# Tuning an antibody against a SnoaL-like protein

The target is a SnoaL-like domain-containing protein from Actinomycetes, possibly a single domain of it. The binding site spans several neighbouring strands and the loops around them, and the binder is an antibody Fv.

Target sequence: MTQASHKPDETAVSAALFAEIQQFYGRHMRAMDECRVEDWTGDFMHDAVFATNARPEPQHGRAEIAQNAEAAARQLQEKGILRRHCVTTLELQQATGLTLLAKTYALITKTVVGARSELEFVCTCEDVLVQHEGRWFIRHRQVYRDDLPKV

Starting design: VH: QVQLVQSGAEVKKPGASVKVSCKASGYTSNTLVINWVRQATGQGLEWMGGMISNFDIAGYAQKFQGRVTMTTNTAISTAYMELSSLRSEDTAVYYCVRFATPSDSGGSGTVFDPWGQGTLVTVSS VL: QSVLTQPPSASGTPGQRVTISCSGSSSNIGIAYVSWYQQLPGTAPKLLIYSNNKRPSGVPDRFSGSKSGTSASLAIGGLQSEDEADYYCAAELDSPYISYVFGGGTRLTVL

A model of the two together, with the target as the first chain:
Amino acid sequence: MTQASHKPDETAVSAALFAEIQQFYGRHMRAMDECRVEDWTGDFMHDAVFATNARPEPQHGRAEIAQNAEAAARQLQEKGILRRHCVTTLELQQATGLTLLAKTYALITKTVVGARSELEFVCTCEDVLVQHEGRWFIRHRQVYRDDLPKV
Amino acid sequence: QVQLVQSGAEVKKPGASVKVSCKASGYTSNTLVINWVRQATGQGLEWMGGMISNFDIAGYAQKFQGRVTMTTNTAISTAYMELSSLRSEDTAVYYCVRFATPSDSGGSGTVFDPWGQGTLVTVSS
Amino acid sequence: QSVLTQPPSASGTPGQRVTISCSGSSSNIGIAYVSWYQQLPGTAPKLLIYSNNKRPSGVPDRFSGSKSGTSASLAIGGLQSEDEADYYCAAELDSPYISYVFGGGTRLTVL
Repeated sequence: MTQASHKPDETAVSAALFAEIQQFYGRHMRAMDECRVEDWTGDFMHDAVFATNARPEPQHGRAEIAQNAEAAARQLQEKGILRRHCVTTLELQQATGLTLLAKTYALITKTVVGARSELEFVCTCEDVLVQHEGRWFIRHRQVYRDDLPKV
Repeated sequence: QVQLVQSGAEVKKPGASVKVSCKASGYTSNTLVINWVRQATGQGLEWMGGMISNFDIAGYAQKFQGRVTMTTNTAISTAYMELSSLRSEDTAVYYCVRFATPSDSGGSGTVFDPWGQGTLVTVSS
Repeated sequence: QSVLTQPPSASGTPGQRVTISCSGSSSNIGIAYVSWYQQLPGTAPKLLIYSNNKRPSGVPDRFSGSKSGTSASLAIGGLQSEDEADYYCAAELDSPYISYVFGGGTRLTVL
């Protein structure tokens, strides 16, 4: 039988590209979880936008994103909280040859040494990823925490 | 199938602005990447810019930077291109066009398909 | 002047094979896929070749594309009078923003 009919649709990506983005997210989220904020921030474009329903306004630019990430990392350290961002359920759509739309779930766990690990937040994440000079960058990130109202 | 229908022809004076609309129909994805391409009479195709709907992410050709703004209204599946400070050399047919990756390309192909019917903008005093 | 260079004209007789070149750089054709568009007089352009060498449904197999390094080529075999048109290559540019470029176009005449 011939292969299935193809629509000229933007959702198919190669297995190689899918694996490449999986590794990108693995390195990216491990940097955050290990409080390597400079490494995590370096994955954003200099004028990237990071929006979440947990904030009234989006964060604009790498510098603001870094400042907020550093503050969050300090608070976790002060409270003795270990967080893991388990990014799952990756769905990729090719928007242009050098731009991807990535949808994921983020399962965020919280652990204090001596206590039981627990699921702290479940989020959906929608990223616009751009390839520039051989590297992937986050141009726009939208996060929705399921425990908060949308918008 | 996706169809792109553009607003009608415009006649403008130098220094004015024009806003061309492009309504998409038959679209099943929540994200639409619309580009604008113009062509003066007897000339080649000139990419002006493109936009990813729902994210306000746009790229503009250097030649038009500062004079062009591309926007969308996702509620009515309509993209807009506004060109300001018009000059006689801006007289051209303006096309909207979807940027798409065919599903049989292995995930990296790029195409402009379909094209709108074109909108003639004439700039004359 | 376009960063993708095409010859401004090409010609052939019916049945002949004609090629149209498209020269770019490492910041476009070298890293991105090439597409080709046919424009008949008085009409909007039509997709002819995508992903360097693939044909959409409805495009005859006498049209073929190729890419090598920073250059691309469109070949038209078995040339027919209806192939008289303008032909454009296009590629994305390496840029953090959406960025794209067309070649200057090639006017094909069938003699």

Binder residues carry the prefix H: for the heavy chain or L: for the light chain, and target residues have none. Numbering is sequential along each chain and follows no antibody scheme. Every structure and every effect on binding here is computed, not measured.

## Trial 1

We begin with T to G at position H:101, S to A at H:103 and E to D at L:92. H:T101 rests against Q94, and H:S103 grazes K7. L:E92 hydrogen bonds to T96 and to the backbone of G97 and L98.

Predicted effect on affinity: strongly detrimental. No reliable binding pose emerges. The shorter aspartate may fall short of the G97–L98 turn, but the other substitutions could be responsible too.

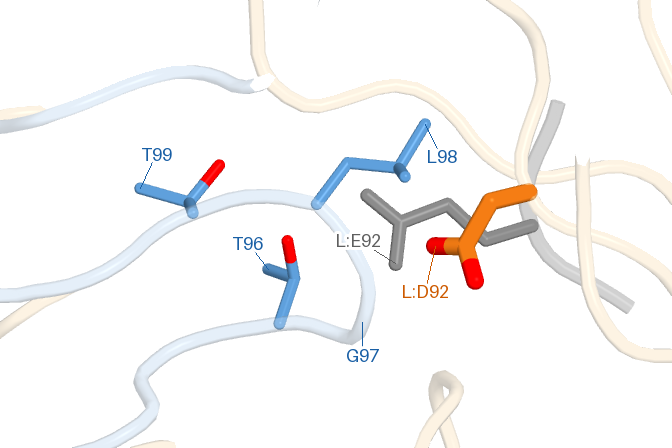
E to D at L:92 beside T96, G97, L98 and T99, with the old side chain gray, the new one orange and the target blue. The close-ups each come from a single predicted structure, whose polar contacts are dashed; the discussion ignores those that don't recur across predictions.

## Trial 2

The substitution is F to R at position H:55, in CDR-H2. The phenylalanine lies across L101, V128 and H140.

The modelled variant is seemingly a weaker binder, and its placement on the target is uncertain. A charged side chain probably suits this largely nonpolar patch poorly.

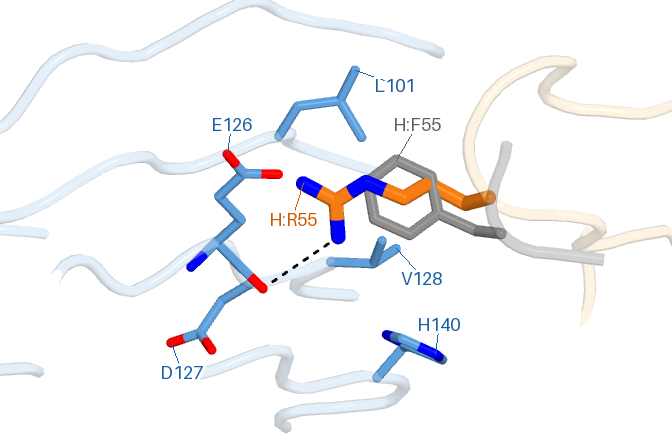
F to R at H:55, with L101, E126, V128 and H140.

## Trial 3

Nearby, we try I to Q at position H:57, where the isoleucine sits against V128 and H140.

Our calculations indicate that glutamine disfavors complex formation. They yield no trustworthy pose, but a flexible, polar side chain is plausibly a poorer partner for V128 than a compact hydrophobic one.

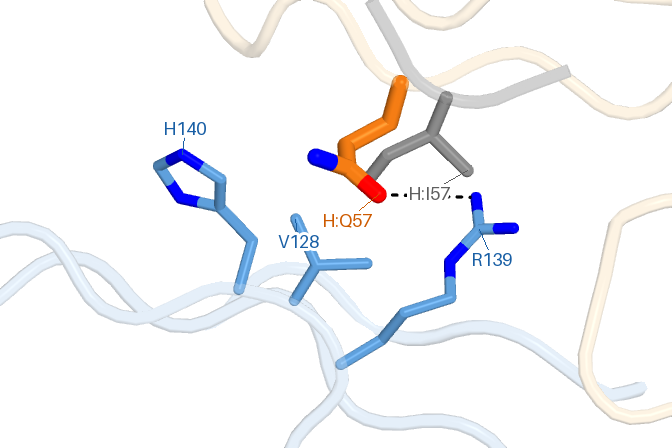
I to Q at H:57, with V128, R139 and H140.

## Trial 4

Next is I to G at position L:29, in CDR-L1. This isoleucine has no consistent contact with the target.

Predicted effect on affinity: beneficial, making this the best design so far. The glycine also stays clear of the target. Elsewhere, L:Y97 now packs against D47, while L:I31 leaves L98 and L:I98 leaves T96. The effect is presumably indirect, perhaps through a resettling of the light-chain loops.

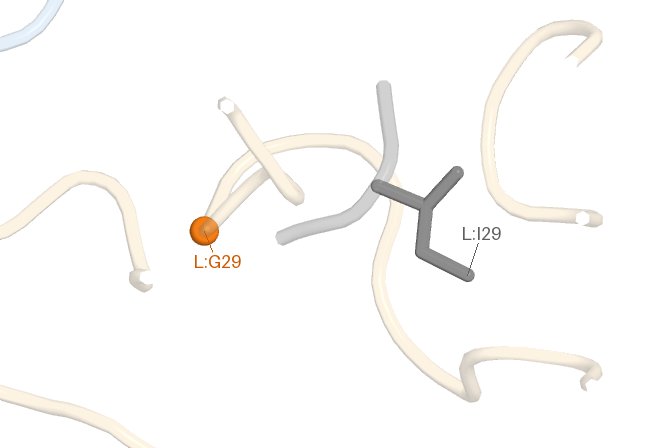
I to G at L:29, with the old binder laid onto the new pose and no target residue close enough to draw.

## Trial 5

Here we change Y to R at position L:100, in CDR-L3. The tyrosine only brushes T96.

In the model, this variant looks like a much weaker binder, with no dependable pose. So light a contact hardly explains the drop. The tyrosine may instead support the binder's own loops.

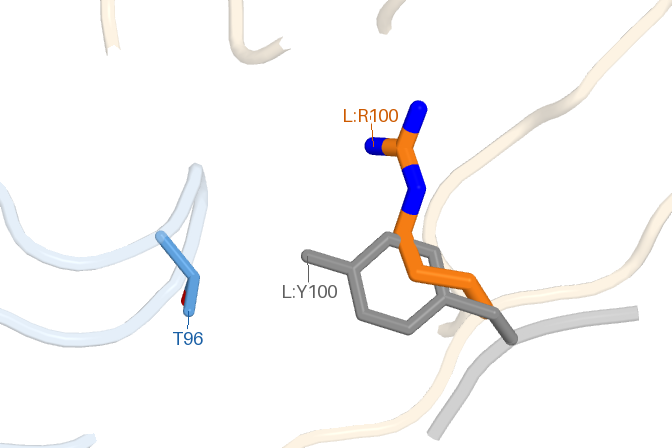
Y to R at L:100, near T96.

## Trial 6

In CDR-H3, we try F to T at position H:99. The phenylalanine packs against A95 and T96.

Our calculations indicate that threonine favors complex formation, and it joins glycine at L:29 in the best design so far. It keeps T96 but gives up A95, while H:T101 loses Q94 and H:P102 loses P8. These lost contacts do not explain the gain.

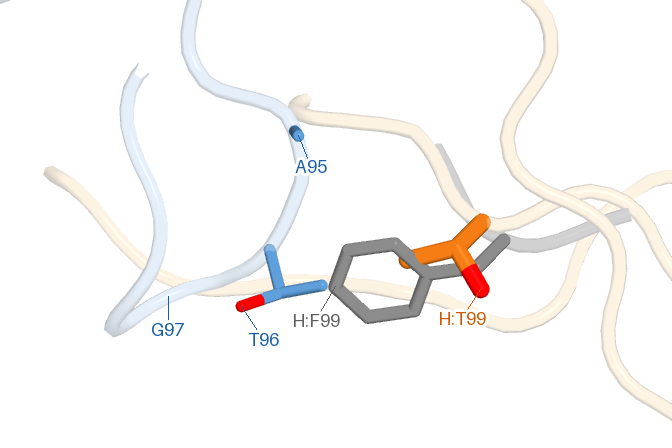
F to T at H:99, with A95, T96 and G97.

## Trial 7

Further along that loop comes T to D at position H:110. The threonine leans on T96.

Predicted effect on affinity: detrimental. The aspartate keeps T96 and hydrogen bonds to the backbone of G97, and H:T101 regains Q94. However, the H:R98 salt bridge to E10 disappears, as do the H:G106 backbone bond to S14 and the L:A32 contact with L98. In this setting, the losses seem to outweigh the gains.

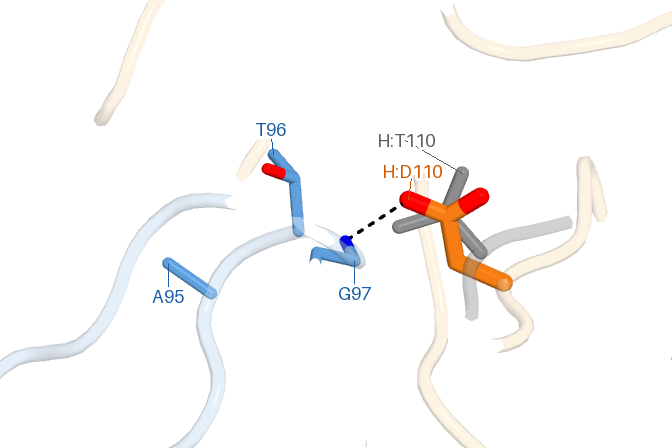
T to D at H:110, with A95, T96 and G97.

## Trial 8

This trial changes Y to I at position L:100, where the tyrosine just reaches T96.

Modelled with the target, the variant is seemingly a far weaker binder. Isoleucine also skims T96, but the pose moves. H:T31, H:F55 and H:I57 pick up Q93, E126 and H140 respectively, while H:G106 loses S14, H:T110 loses T96 and L:A32 loses L98. Hydrophobicity alone apparently cannot replace the tyrosine.

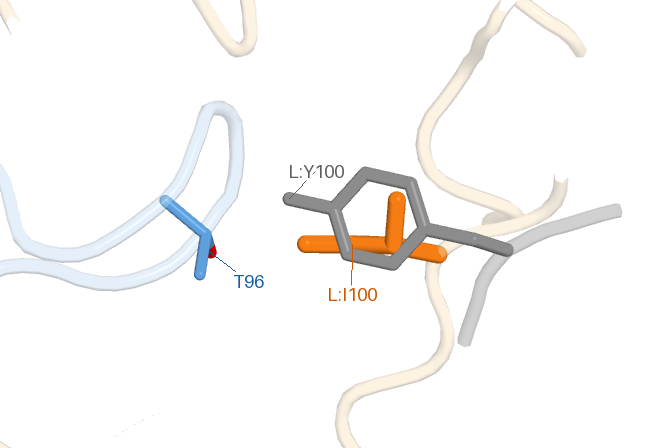
Y to I at L:100, near T96.

## Trial 9

We now try Y to N at position L:97. This tyrosine hydrogen bonds to D47 and packs against both D47 and R139.

Our calculations indicate that asparagine works against complex formation. It hydrogen bonds to R139 but no longer engages D47. Elsewhere, H:I57 trades V128 for H140, H:T101 gains Q94, and H:G106 loses S14. A short amide probably cannot span D47 and R139 as the ring and its hydroxyl do.

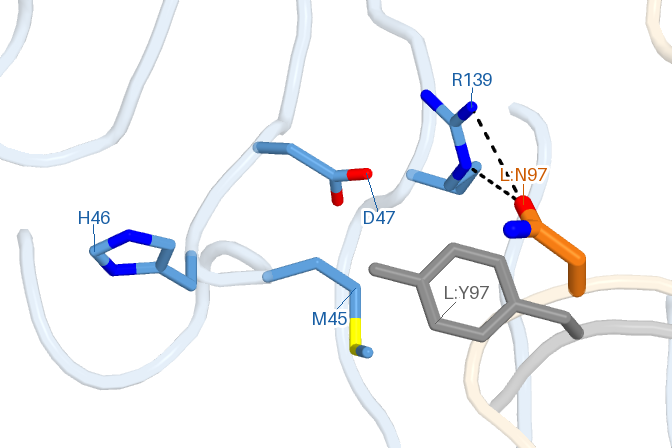
Y to N at L:97, with M45, H46, D47 and R139.

## Trial 10

The next substitution is Y to T at position L:100, again replacing the residue that grazes T96.

Expected effect on affinity: strongly detrimental, and the model cannot place the binder with confidence. Charged, hydrophobic and small polar replacements have all fared badly here. That suggests the tyrosine has a structural role, perhaps bracing the loops where the chains meet.

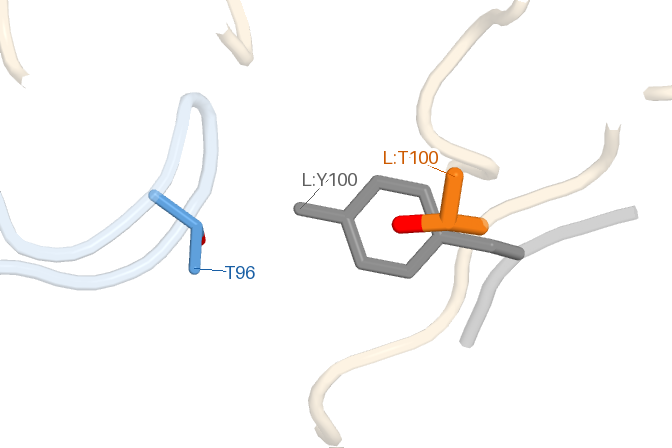
Y to T at L:100, near T96.

## Trial 11

This trial combines T to F at position H:99, T to D at H:110 and D to E at H:113. Both threonines pack against T96, while H:D113 has no lasting target contact.

The modelled variant is seemingly a stronger binder. It becomes the best design so far, which undoes the substitution from trial 6.

The pose shifts, and neither H:F99 nor H:E113 holds a steady contact. H:T101 now packs against Q94 and T96, and H:P102 against Q94. The H:R98–E10 salt bridge and H:G106–S14 bond are lost, and H:D110 lies near the like-charged E10.

Better seating of CDR-H3 on the strand may outweigh those costs. Aspartate at H:110 was unfavorable alone, so context appears to matter, and no single substitution can take the credit.

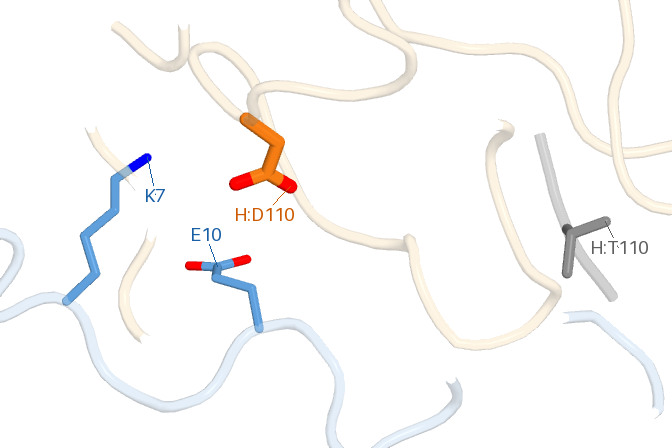
T to D at H:110, with K7 and E10, and the old binder laid onto the new pose.

## Trial 12

We combine D to T at position H:110, Y to D at L:33 and L to Y at L:93. H:D110 is near E10, L:Y33 packs against G97 and L98, and L:L93 lightly touches L98.

Our calculations indicate that this set strongly disfavors complex formation. In a shifted pose, H:T110 grazes G97, L:Y93 grazes L98, and L:D33 has no stable contact. H:F99 gains T96, but H:I52 loses T99, H:T101 loses T96 and H:P102 loses Q94. Removing the ring that covers the turn is one plausible cause, though the trial does not isolate it.

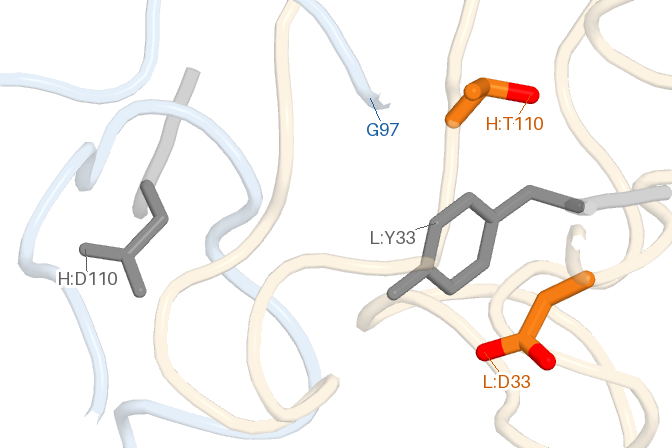
D to T at H:110 and Y to D at L:33, with G97, and the old binder laid onto the new pose.

## Trial 13

The substitutions are S to R at position H:103, G to N at H:109 and D to E at L:94. H:S103 packs against T11 and Q94 and has a backbone hydrogen bond with Q94. H:G109 makes no regular contact. L:D94 packs against H132 and hydrogen bonds to it and to the E133 backbone.

Predicted effect on affinity: strongly detrimental. H:R103 only skims E10, A12 and Q94, and H:N109 stays off the target. L:E94 keeps the E133 bond but exchanges H132 for packing against L98. H:I52, H:I57 and L:Y97 also lose packing against T99, R139 and D47 respectively. The longer side chains may overshoot their partners, but their effects cannot be separated.

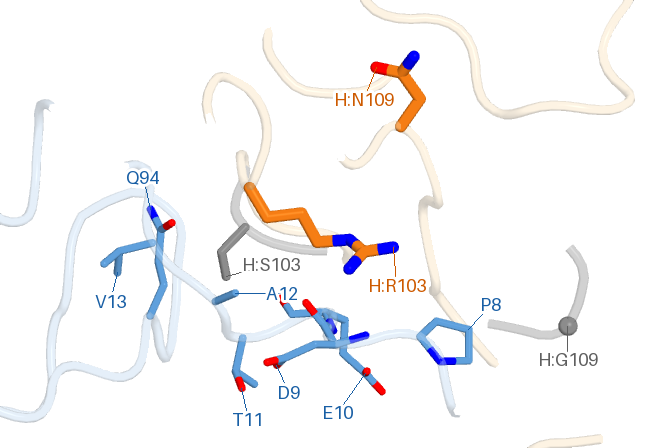
S to R at H:103 and G to N at H:109, with E10, T11, A12 and Q94.

## Trial 14

Here we change Y to W at position L:33. The tyrosine covers G97 and L98.

The tryptophan variant, as modelled, appears to bind more weakly. It packs against G97 and hydrogen bonds to its backbone, but loses L98, while H:I52 loses T99. The larger ring seems to fit the turn less well despite the added bond.

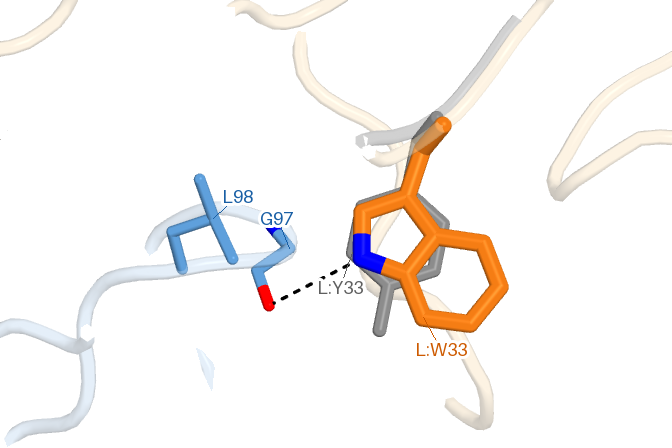
Y to W at L:33, with G97 and L98.

## Trial 15

We try I to F at position H:57, where the isoleucine now rests against V128 and R139.

Our calculations indicate that phenylalanine strongly disfavors complex formation. Yet it keeps both partners, while H:I52 gains A95 and L101, and H:F55 gains E126. The contacts do not account for the result. Since glutamine also did worse, isoleucine's compact, branched shape may matter.

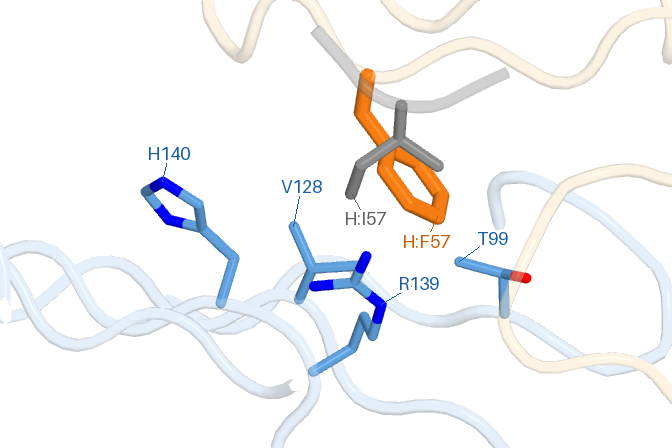
I to F at H:57, with T99, V128, R139 and H140.

## What this target wants

The best design overall comes from trial 11. It has a confidently modelled interface and is predicted to bind far better than the start. It carries I to G at L:29, T to D at H:110 and D to E at H:113.

Final design: VH: QVQLVQSGAEVKKPGASVKVSCKASGYTSNTLVINWVRQATGQGLEWMGGMISNFDIAGYAQKFQGRVTMTTNTAISTAYMELSSLRSEDTAVYYCVRFATPSDSGGSGDVFEPWGQGTLVTVSS VL: QSVLTQPPSASGTPGQRVTISCSGSSSNGGIAYVSWYQQLPGTAPKLLIYSNNKRPSGVPDRFSGSKSGTSASLAIGGLQSEDEADYYCAAELDSPYISYVFGGGTRLTVL

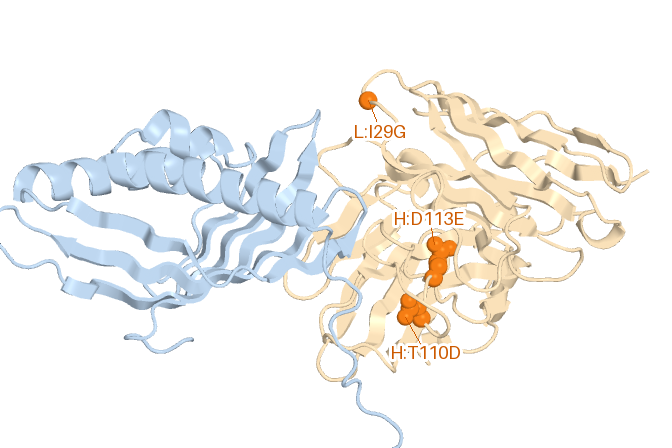
The whole final complex, with the target pale blue, the binder pale orange and the side chains that differ from the start as orange spheres.

On the strands, the predictions favor phenylalanine at H:55 against V128 and H140, and isoleucine at H:57 against V128 and R139. They also favor tyrosine at L:97, bridging D47 and R139. The turn at G97 and L98 is covered by L:Y33, which is preferred to tryptophan.

The best model also uses H:T101, H:P102 and H:S103 along Q94, glutamate at L:92 to bond with T96 and the turn's backbone, and aspartate at L:94 for H132 and E133. The case for these is less direct, because they were changed only in combinations or not at all.

At the margins, the predictions favor glycine at L:29 and tyrosine at L:100, probably for their effects on loop shape. They argue against arginine at H:55, a polar or bulkier residue at H:57, and a short side chain at L:97. Aspartate at H:110 is favored only alongside H:F99 and H:E113, and an extra hydrogen bond is no guarantee of a predicted gain when other contacts are lost.